Biochemist: A tyrosine at the very end of the target chain marks this site. The target is a clostridial D-ribose pyranase, possibly just one domain of it, and the binder is a nanobody, numbered sequentially along its chain.

Target: MIKKGILHPQLKHVLTSIGHQDFLAMVDSGYCVPLGVERVDLAFLPNIPTMLQVLDGVLDELAVEKIILAEEIHEHAPEFLEEVRKRFPEGFPIEFVPHVQLKELIKQSKAVVRTGDFGTHYGNMVLVAGCVY

Starting nanobody: QVQLVETGGGSVQAGDSLTLSCAASERIDSFSIMGWYRQVPGKEREPVAALRVVRDRTNYADSVEGRFTISRDNAKNTMYLRMSSLKPEDTAVYYCAARVSSYDRPARFYWGQGTQVTVSS

Structural biologist: Every structure and binding change here is computed, not measured. That tyrosine, Tyr133, lies near a target helix bearing Asp56, Leu59, Asp60 and Glu61. Another helix presents Glu83, Lys86 and Arg87, followed by a loop with Phe88 and Pro89.

Biochemist: Is predicted binding worse or better with the nanobody mutations N59M, R99N and P106Q?

Structural biologist: Much worse, with no reliable pose. In CDR3, Arg99 hydrogen-bonds to the backbone of target Leu59 and Arg87, while the binder's Asn59 and Pro106 only graze the surface. Asparagine may be too short to replace arginine, but three mutations share the blame.

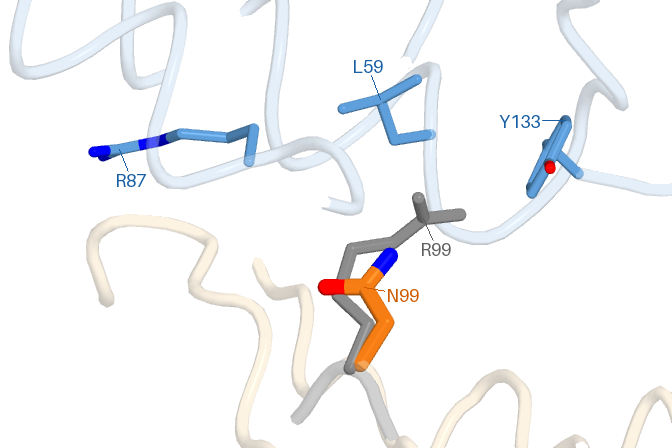
R99N overlaid on the earlier pose near target Leu59, Arg87 and Tyr133, with the old side chain gray, the new orange and the target's residues blue. The close-ups each come from a single predicted structure, whose polar contacts are dashed; the discussion ignores those that don't recur across predictions.

Biochemist: Verdict on R52I, Y103W and P106W?

Structural biologist: Predicted detrimental, and the pose is uncertain. Arg52 in CDR2 donates hydrogen bonds to the backbone of target Leu59, Asp60 and Tyr133, which isoleucine cannot do. Tyr103's packing on target Lys4 may also be disturbed.

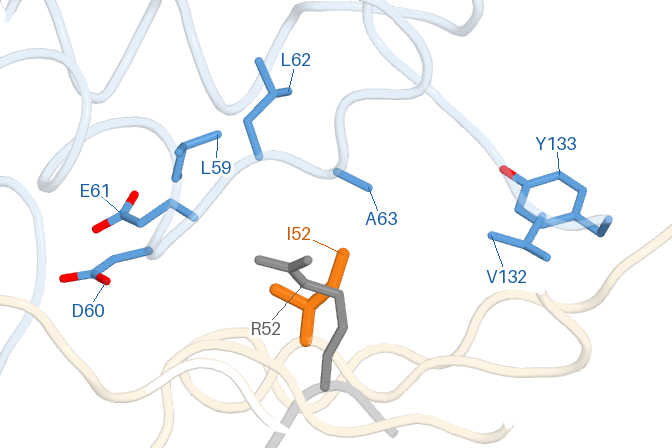
R52I beside target Leu59, Asp60 and Tyr133.

Biochemist: Does R108W represent an improvement?

Structural biologist: Yes, a predicted improvement, and it becomes the running best. Arg108 in CDR3 forms a salt bridge with target Glu83 but sits near the positive Lys86 and Arg87. Tryptophan hydrogen-bonds to Glu83 and packs on both basic residues, plausibly relieving repulsion.

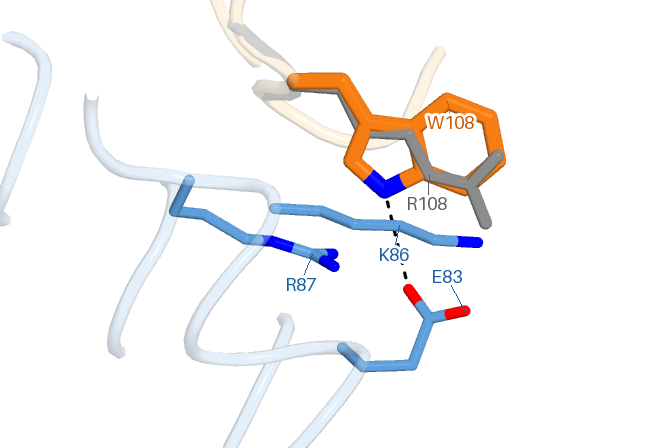
R108W among target Glu83, Lys86 and Arg87.

Biochemist: Worse or better with S32T, M34V and W108R?

Structural biologist: Far worse in the prediction, with no dependable pose. The reversal gives up tryptophan's packing, while in CDR1 Ser32 rests on target Asp60 and Met34 has no steady contact. Their effects can't be separated.

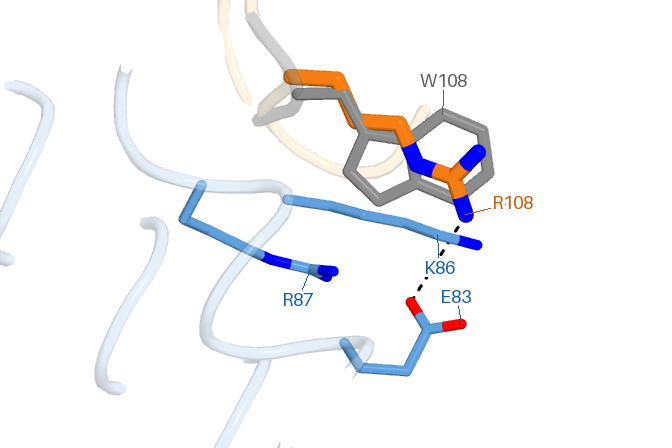
W108R among target Glu83, Lys86 and Arg87.

Biochemist: Verdict on R52Y, N59R and S102A?

Structural biologist: Predicted neutral, so the running best stands. Tyr52 loses arginine's backbone hydrogen bonds but packs on target Ala63 and Tyr133. Arg59 leaves target Val132, and Ala102 keeps only its main-chain bond to target Asp60 and its packing on Asp56. Aromatic packing may partly compensate for the losses.

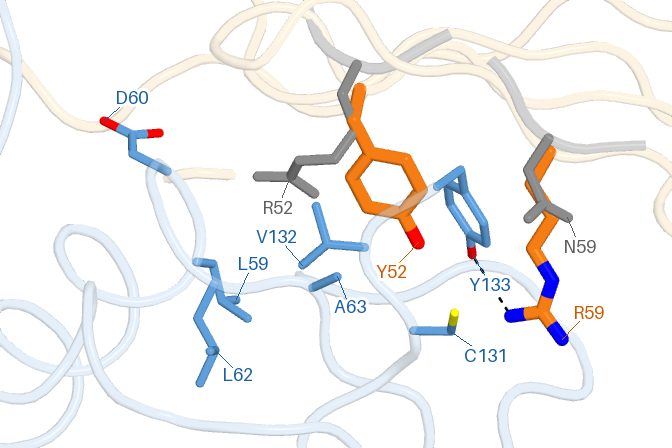
R52Y and N59R near target Ala63, Val132 and Tyr133.

Biochemist: Do A107G, W108R and F109W improve binding?

Structural biologist: Yes, by prediction, and all three CDR3 mutations carry forward. The pose shifts. Trp109 packs on target Phe88 and Pro89 as phenylalanine did, and hydrogen-bonds to Arg87's backbone instead of Lys86's. Gly107 keeps its main-chain bond to target Asp56, and Arg108 regains the Glu83 salt bridge. The indole's hydrogen-bond donor may help, though no mutation is isolated.

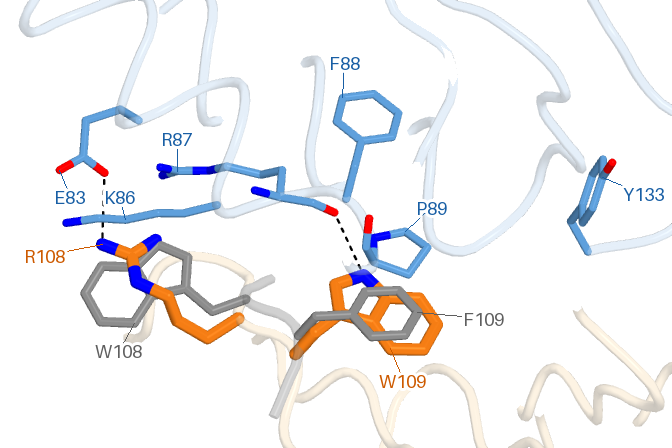
F109W and W108R beside target Glu83, Arg87, Phe88 and Pro89.

Biochemist: Worse or better with R55Q, R99H, P106N and G107Q?

Structural biologist: Predicted much worse, with no trustworthy placement. In the running best, Arg99 forms salt bridges with target Asp56 and Asp60. Histidine is shorter and mostly neutral, a likely poor substitute, though crowding at Gly107 could contribute.

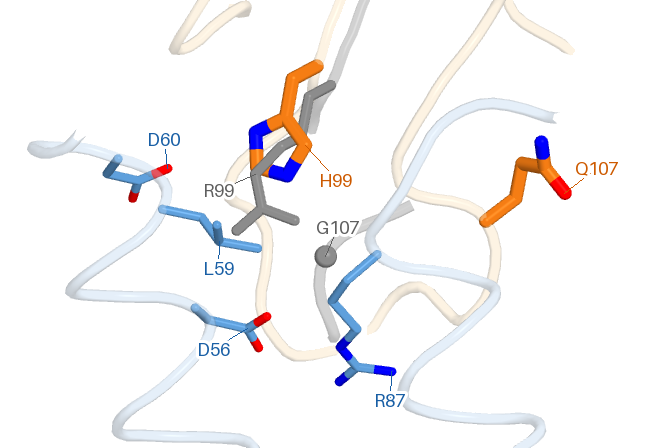
R99H and G107Q near target Asp56, Asp60 and Arg87.

Biochemist: Verdict on P106W alone?

Structural biologist: Strongly detrimental in the model. Proline hardly meets the target, whereas tryptophan packs on its Leu52, Gln53, Asp56 and Arg87. Ser102 gains contacts too, but Gly107 loses its bond to target Asp56, and Val54 leaves target Gly5 and Glu61. Proline may hold CDR3 in a shape that matters more than added surface.

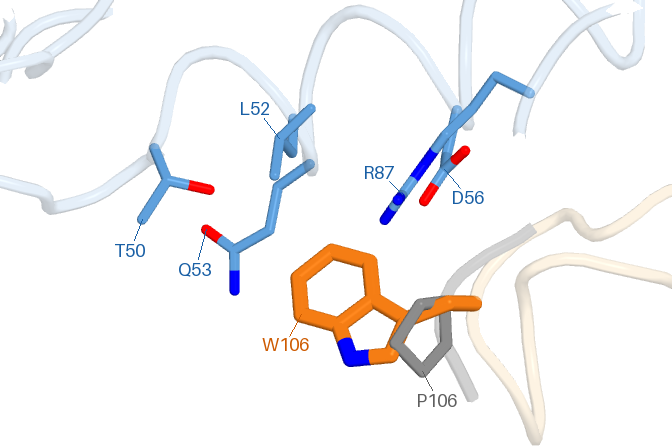
P106W against target Leu52, Gln53, Asp56 and Arg87.

Biochemist: Are N59I, R99V, S101Y and R108Q an improvement?

Structural biologist: No, a large predicted regression, without a settled pose. Valine and glutamine cannot make the two arginines' salt bridges, and isoleucine cannot replace Asn59's hydrogen bond to the backbone of target Cys131. Any of these could matter, as could tyrosine's bulk.

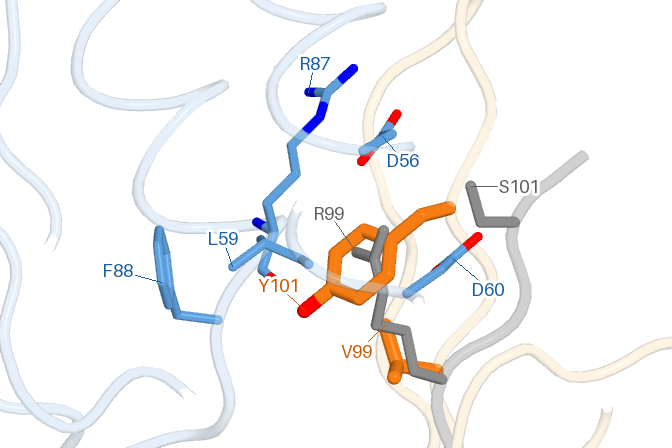
R99V and S101Y overlaid on the earlier pose near target Asp56, Leu59 and Asp60.

Biochemist: Worse or better with S32T by itself?

Structural biologist: Better, as predicted binding goes, and it joins the running best. Threonine hydrogen-bonds to and packs on target Asp60 just as serine does, so the contacts don't explain the gain. Its branched side chain might steady the hydroxyl. Its earlier appearance in a losing group concealed that it can help.

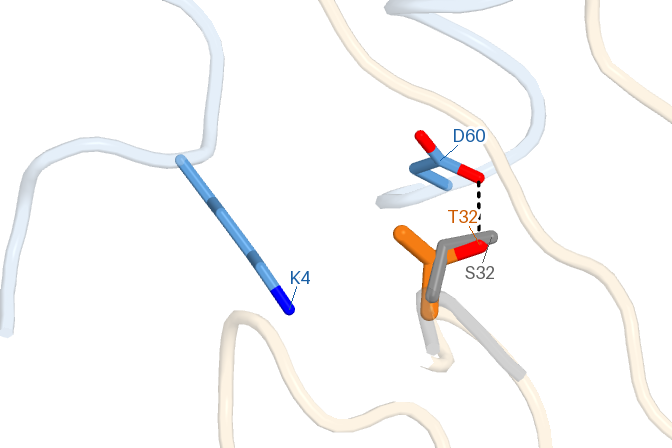
S32T beside target Lys4 and Asp60.

Biochemist: Verdict on D29Y, N59W, R99K and W109Y?

Structural biologist: Predicted severely detrimental, and the pose is unresolved. Lysine keeps Arg99's charge but lacks the broad guanidinium group that spans target Asp56 and Asp60. Asn59's bond to target Cys131 and Trp109's to target Arg87 are also at stake, so the cause is unclear.

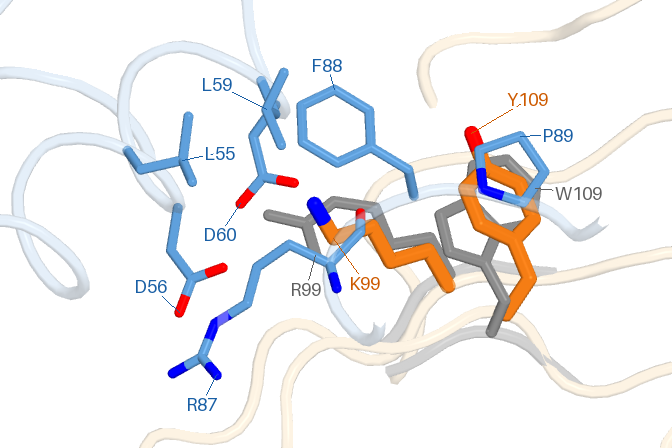
R99K and W109Y overlaid on the earlier pose near target Asp56, Asp60, Phe88 and Pro89.

Biochemist: Do D29E, F31L, M34L and R55V represent an improvement?

Structural biologist: Yes, a computed improvement, and all four are kept. In CDR2, Arg55 pairs with target Glu61 but lies near the positive Lys12. Valine simply packs on Glu61, perhaps easing repulsion, and Arg52 gains packing on target Asp60 and Leu62. Glu29 retains the main-chain bond to target Lys4. Leu31 and Leu34 make no steady contact, yet could contribute by shaping CDR1.

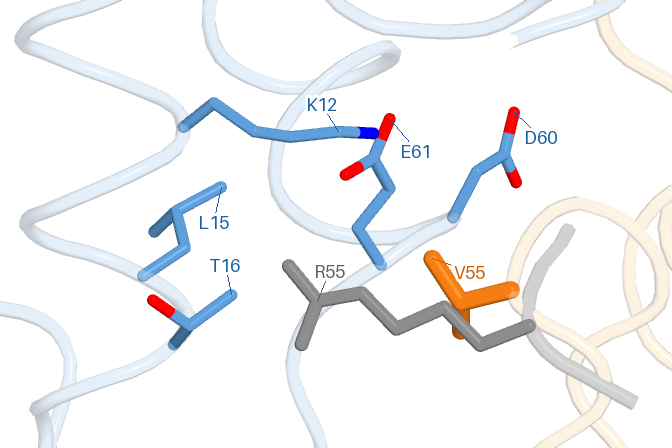
R55V near target Lys12 and Glu61.

Biochemist: Worse or better with N59Y, P106I and G107T?

Structural biologist: Predicted far worse. Tyr59 adds packing on target Ala63 but loses the Cys131 hydrogen bond. Thr107 reaches target Asp56 and Arg87, while Arg99 loses its bond to Arg87's backbone and Arg108 its salt bridge with Glu83. Replacing the proline and glycine may distort CDR3.

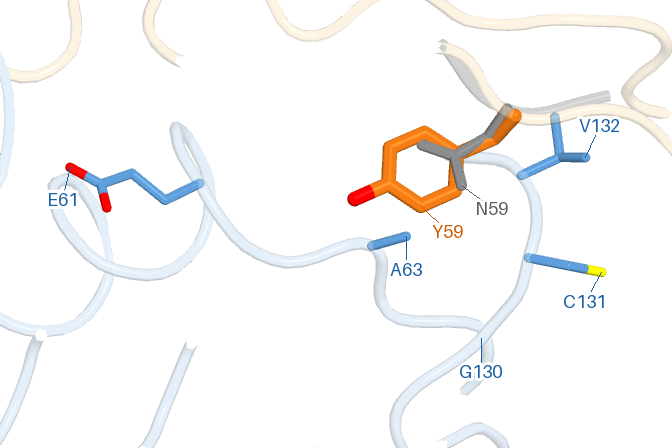
N59Y beside target Ala63, Cys131 and Val132.

Biochemist: Verdict on S101I?

Structural biologist: Heavily detrimental, by prediction. Serine only brushes target Asp56 and Asp60. Isoleucine packs on Asp56, and Arg99 loses its own packing there, trading its hydrogen bond to Arg87's backbone for one to Asp56's. Despite gains in the framework, a bulky hydrophobic group beside these acids seems to unsettle the arginine.

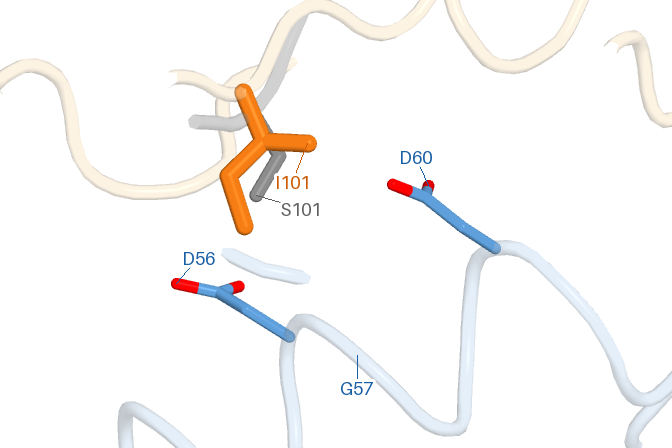
S101I near target Asp56 and Asp60.

Biochemist: Do A50D, R99K and R108F improve things?

Structural biologist: No, a large modelled regression, with a shifted pose. Lys99 makes neither aspartate salt bridge, which suggests charge alone is insufficient. Phe108 packs on target Lys86 and Arg87 but cannot bond to Glu83, and Asp50 finds no steady partner. Thr32 also loses target Asp60.

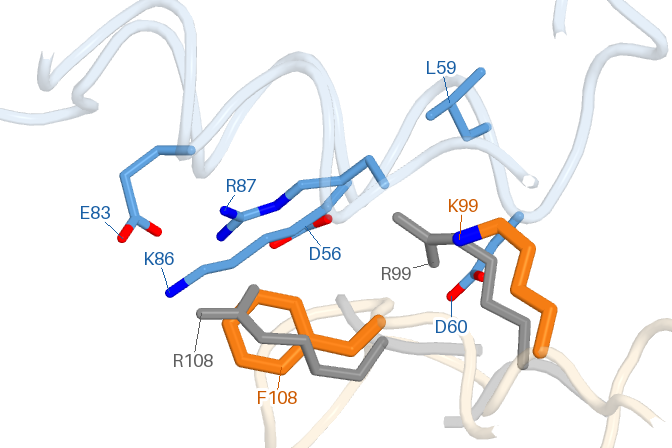
R108F and R99K near target Asp56, Asp60, Glu83 and Lys86.

Biochemist: Worse or better with I33R, V54I, V55R and R108D?

Structural biologist: Much worse in the prediction, with no credible pose. Val54 and Val55 both pack on target Glu61, and larger residues may crowd it. Asp108 would also put a negative charge near target Glu83. Neither explanation is tested separately.

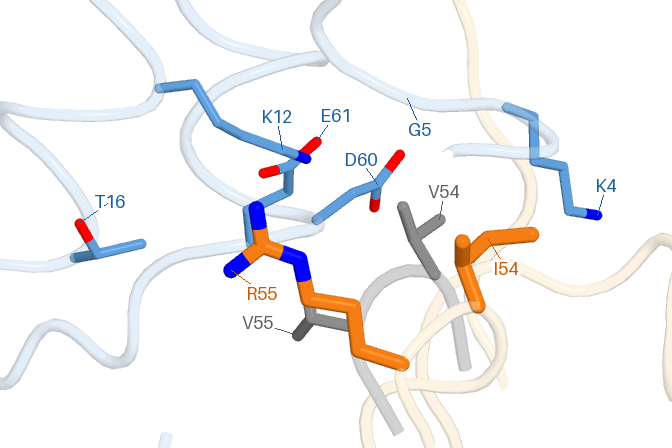
V54I and V55R overlaid on the earlier pose near target Lys4, Lys12 and Glu61.

Biochemist: Verdict on V55L, R57N, N59D and R108H?

Structural biologist: Predicted strongly detrimental. Leu55 still packs on target Glu61, and Arg57 had little contact to lose. However, Asp59 cannot donate the hydrogen bond to target Cys131, His108 loses the Glu83 salt bridge, and Arg52 loses bonds to the backbone of target Leu59 and Leu62. Those polar losses plausibly add up.

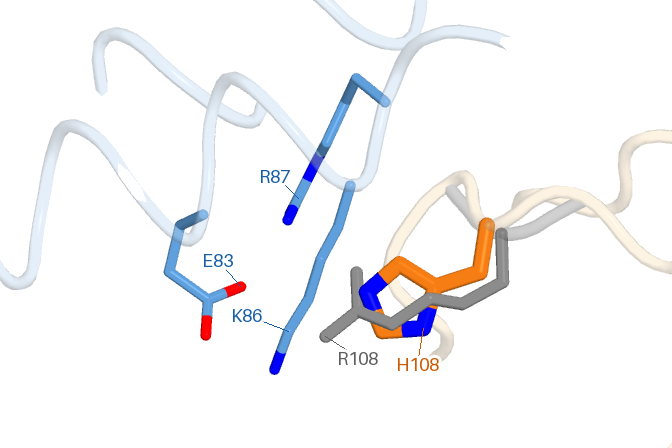
R108H among target Glu83, Lys86 and Arg87.

Biochemist: Is R99N alone an improvement?

Structural biologist: No, a large predicted regression, leaving no reliable pose. This isolates Arg99. Asparagine is short and neutral, so it presumably cannot bridge target Asp56 and Asp60 while packing on Leu59 and reaching Arg87's backbone.

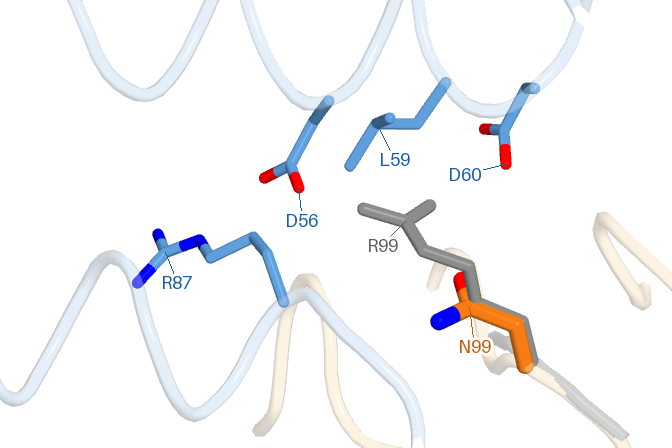
R99N overlaid on the earlier pose near target Asp56, Leu59, Asp60 and Arg87.

Biochemist: Which design comes out best overall?

Structural biologist: The one from round twelve, carrying D29E, F31L, S32T, M34L, R55V, A107G and F109W. It is predicted to bind far better than the start, with a confidently modelled interface.

Final nanobody: QVQLVETGGGSVQAGDSLTLSCAASERIESLTILGWYRQVPGKEREPVAALRVVVDRTNYADSVEGRFTISRDNAKNTMYLRMSSLKPEDTAVYYCAARVSSYDRPGRWYWGQGTQVTVSS

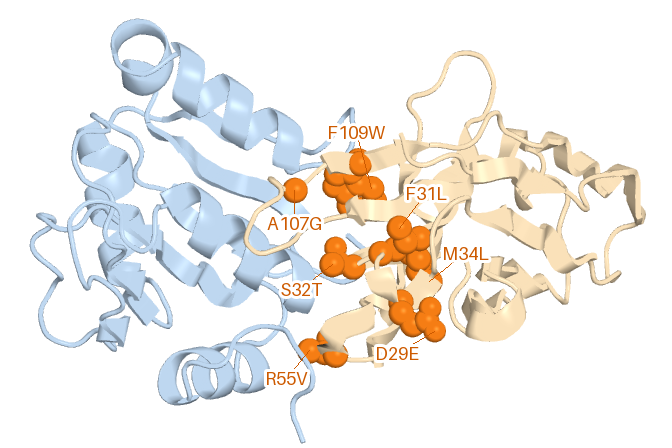
The final complex, with the target pale blue, the binder pale orange and side chains that differ from the start as orange spheres.

Biochemist: So what does this target want from a binder?

Structural biologist: The predictions favor arginine at binder position 99, pairing with target Asp56 and Asp60. Every variant replacing it fares far worse, even with lysine. They also favor Thr32 against Asp60, and the best design has Arg52 and Asn59 donating hydrogen bonds to the target's backbone, although one variant tolerates losing both.

Around these, the favored design places compact valines at 54 and 55 on target Glu61, and Trp109 on target Phe88 and Pro89. Position 108 appears to need a side chain that can bond to target Glu83, either arginine or tryptophan.

The predictions argue against hydrophobic bulk at Ser101 and Pro106 and, less directly, against enlarging Gly107. A residue that hardly touches the target is not necessarily free to change, because new contacts there can come at the expense of its neighbors' bonds.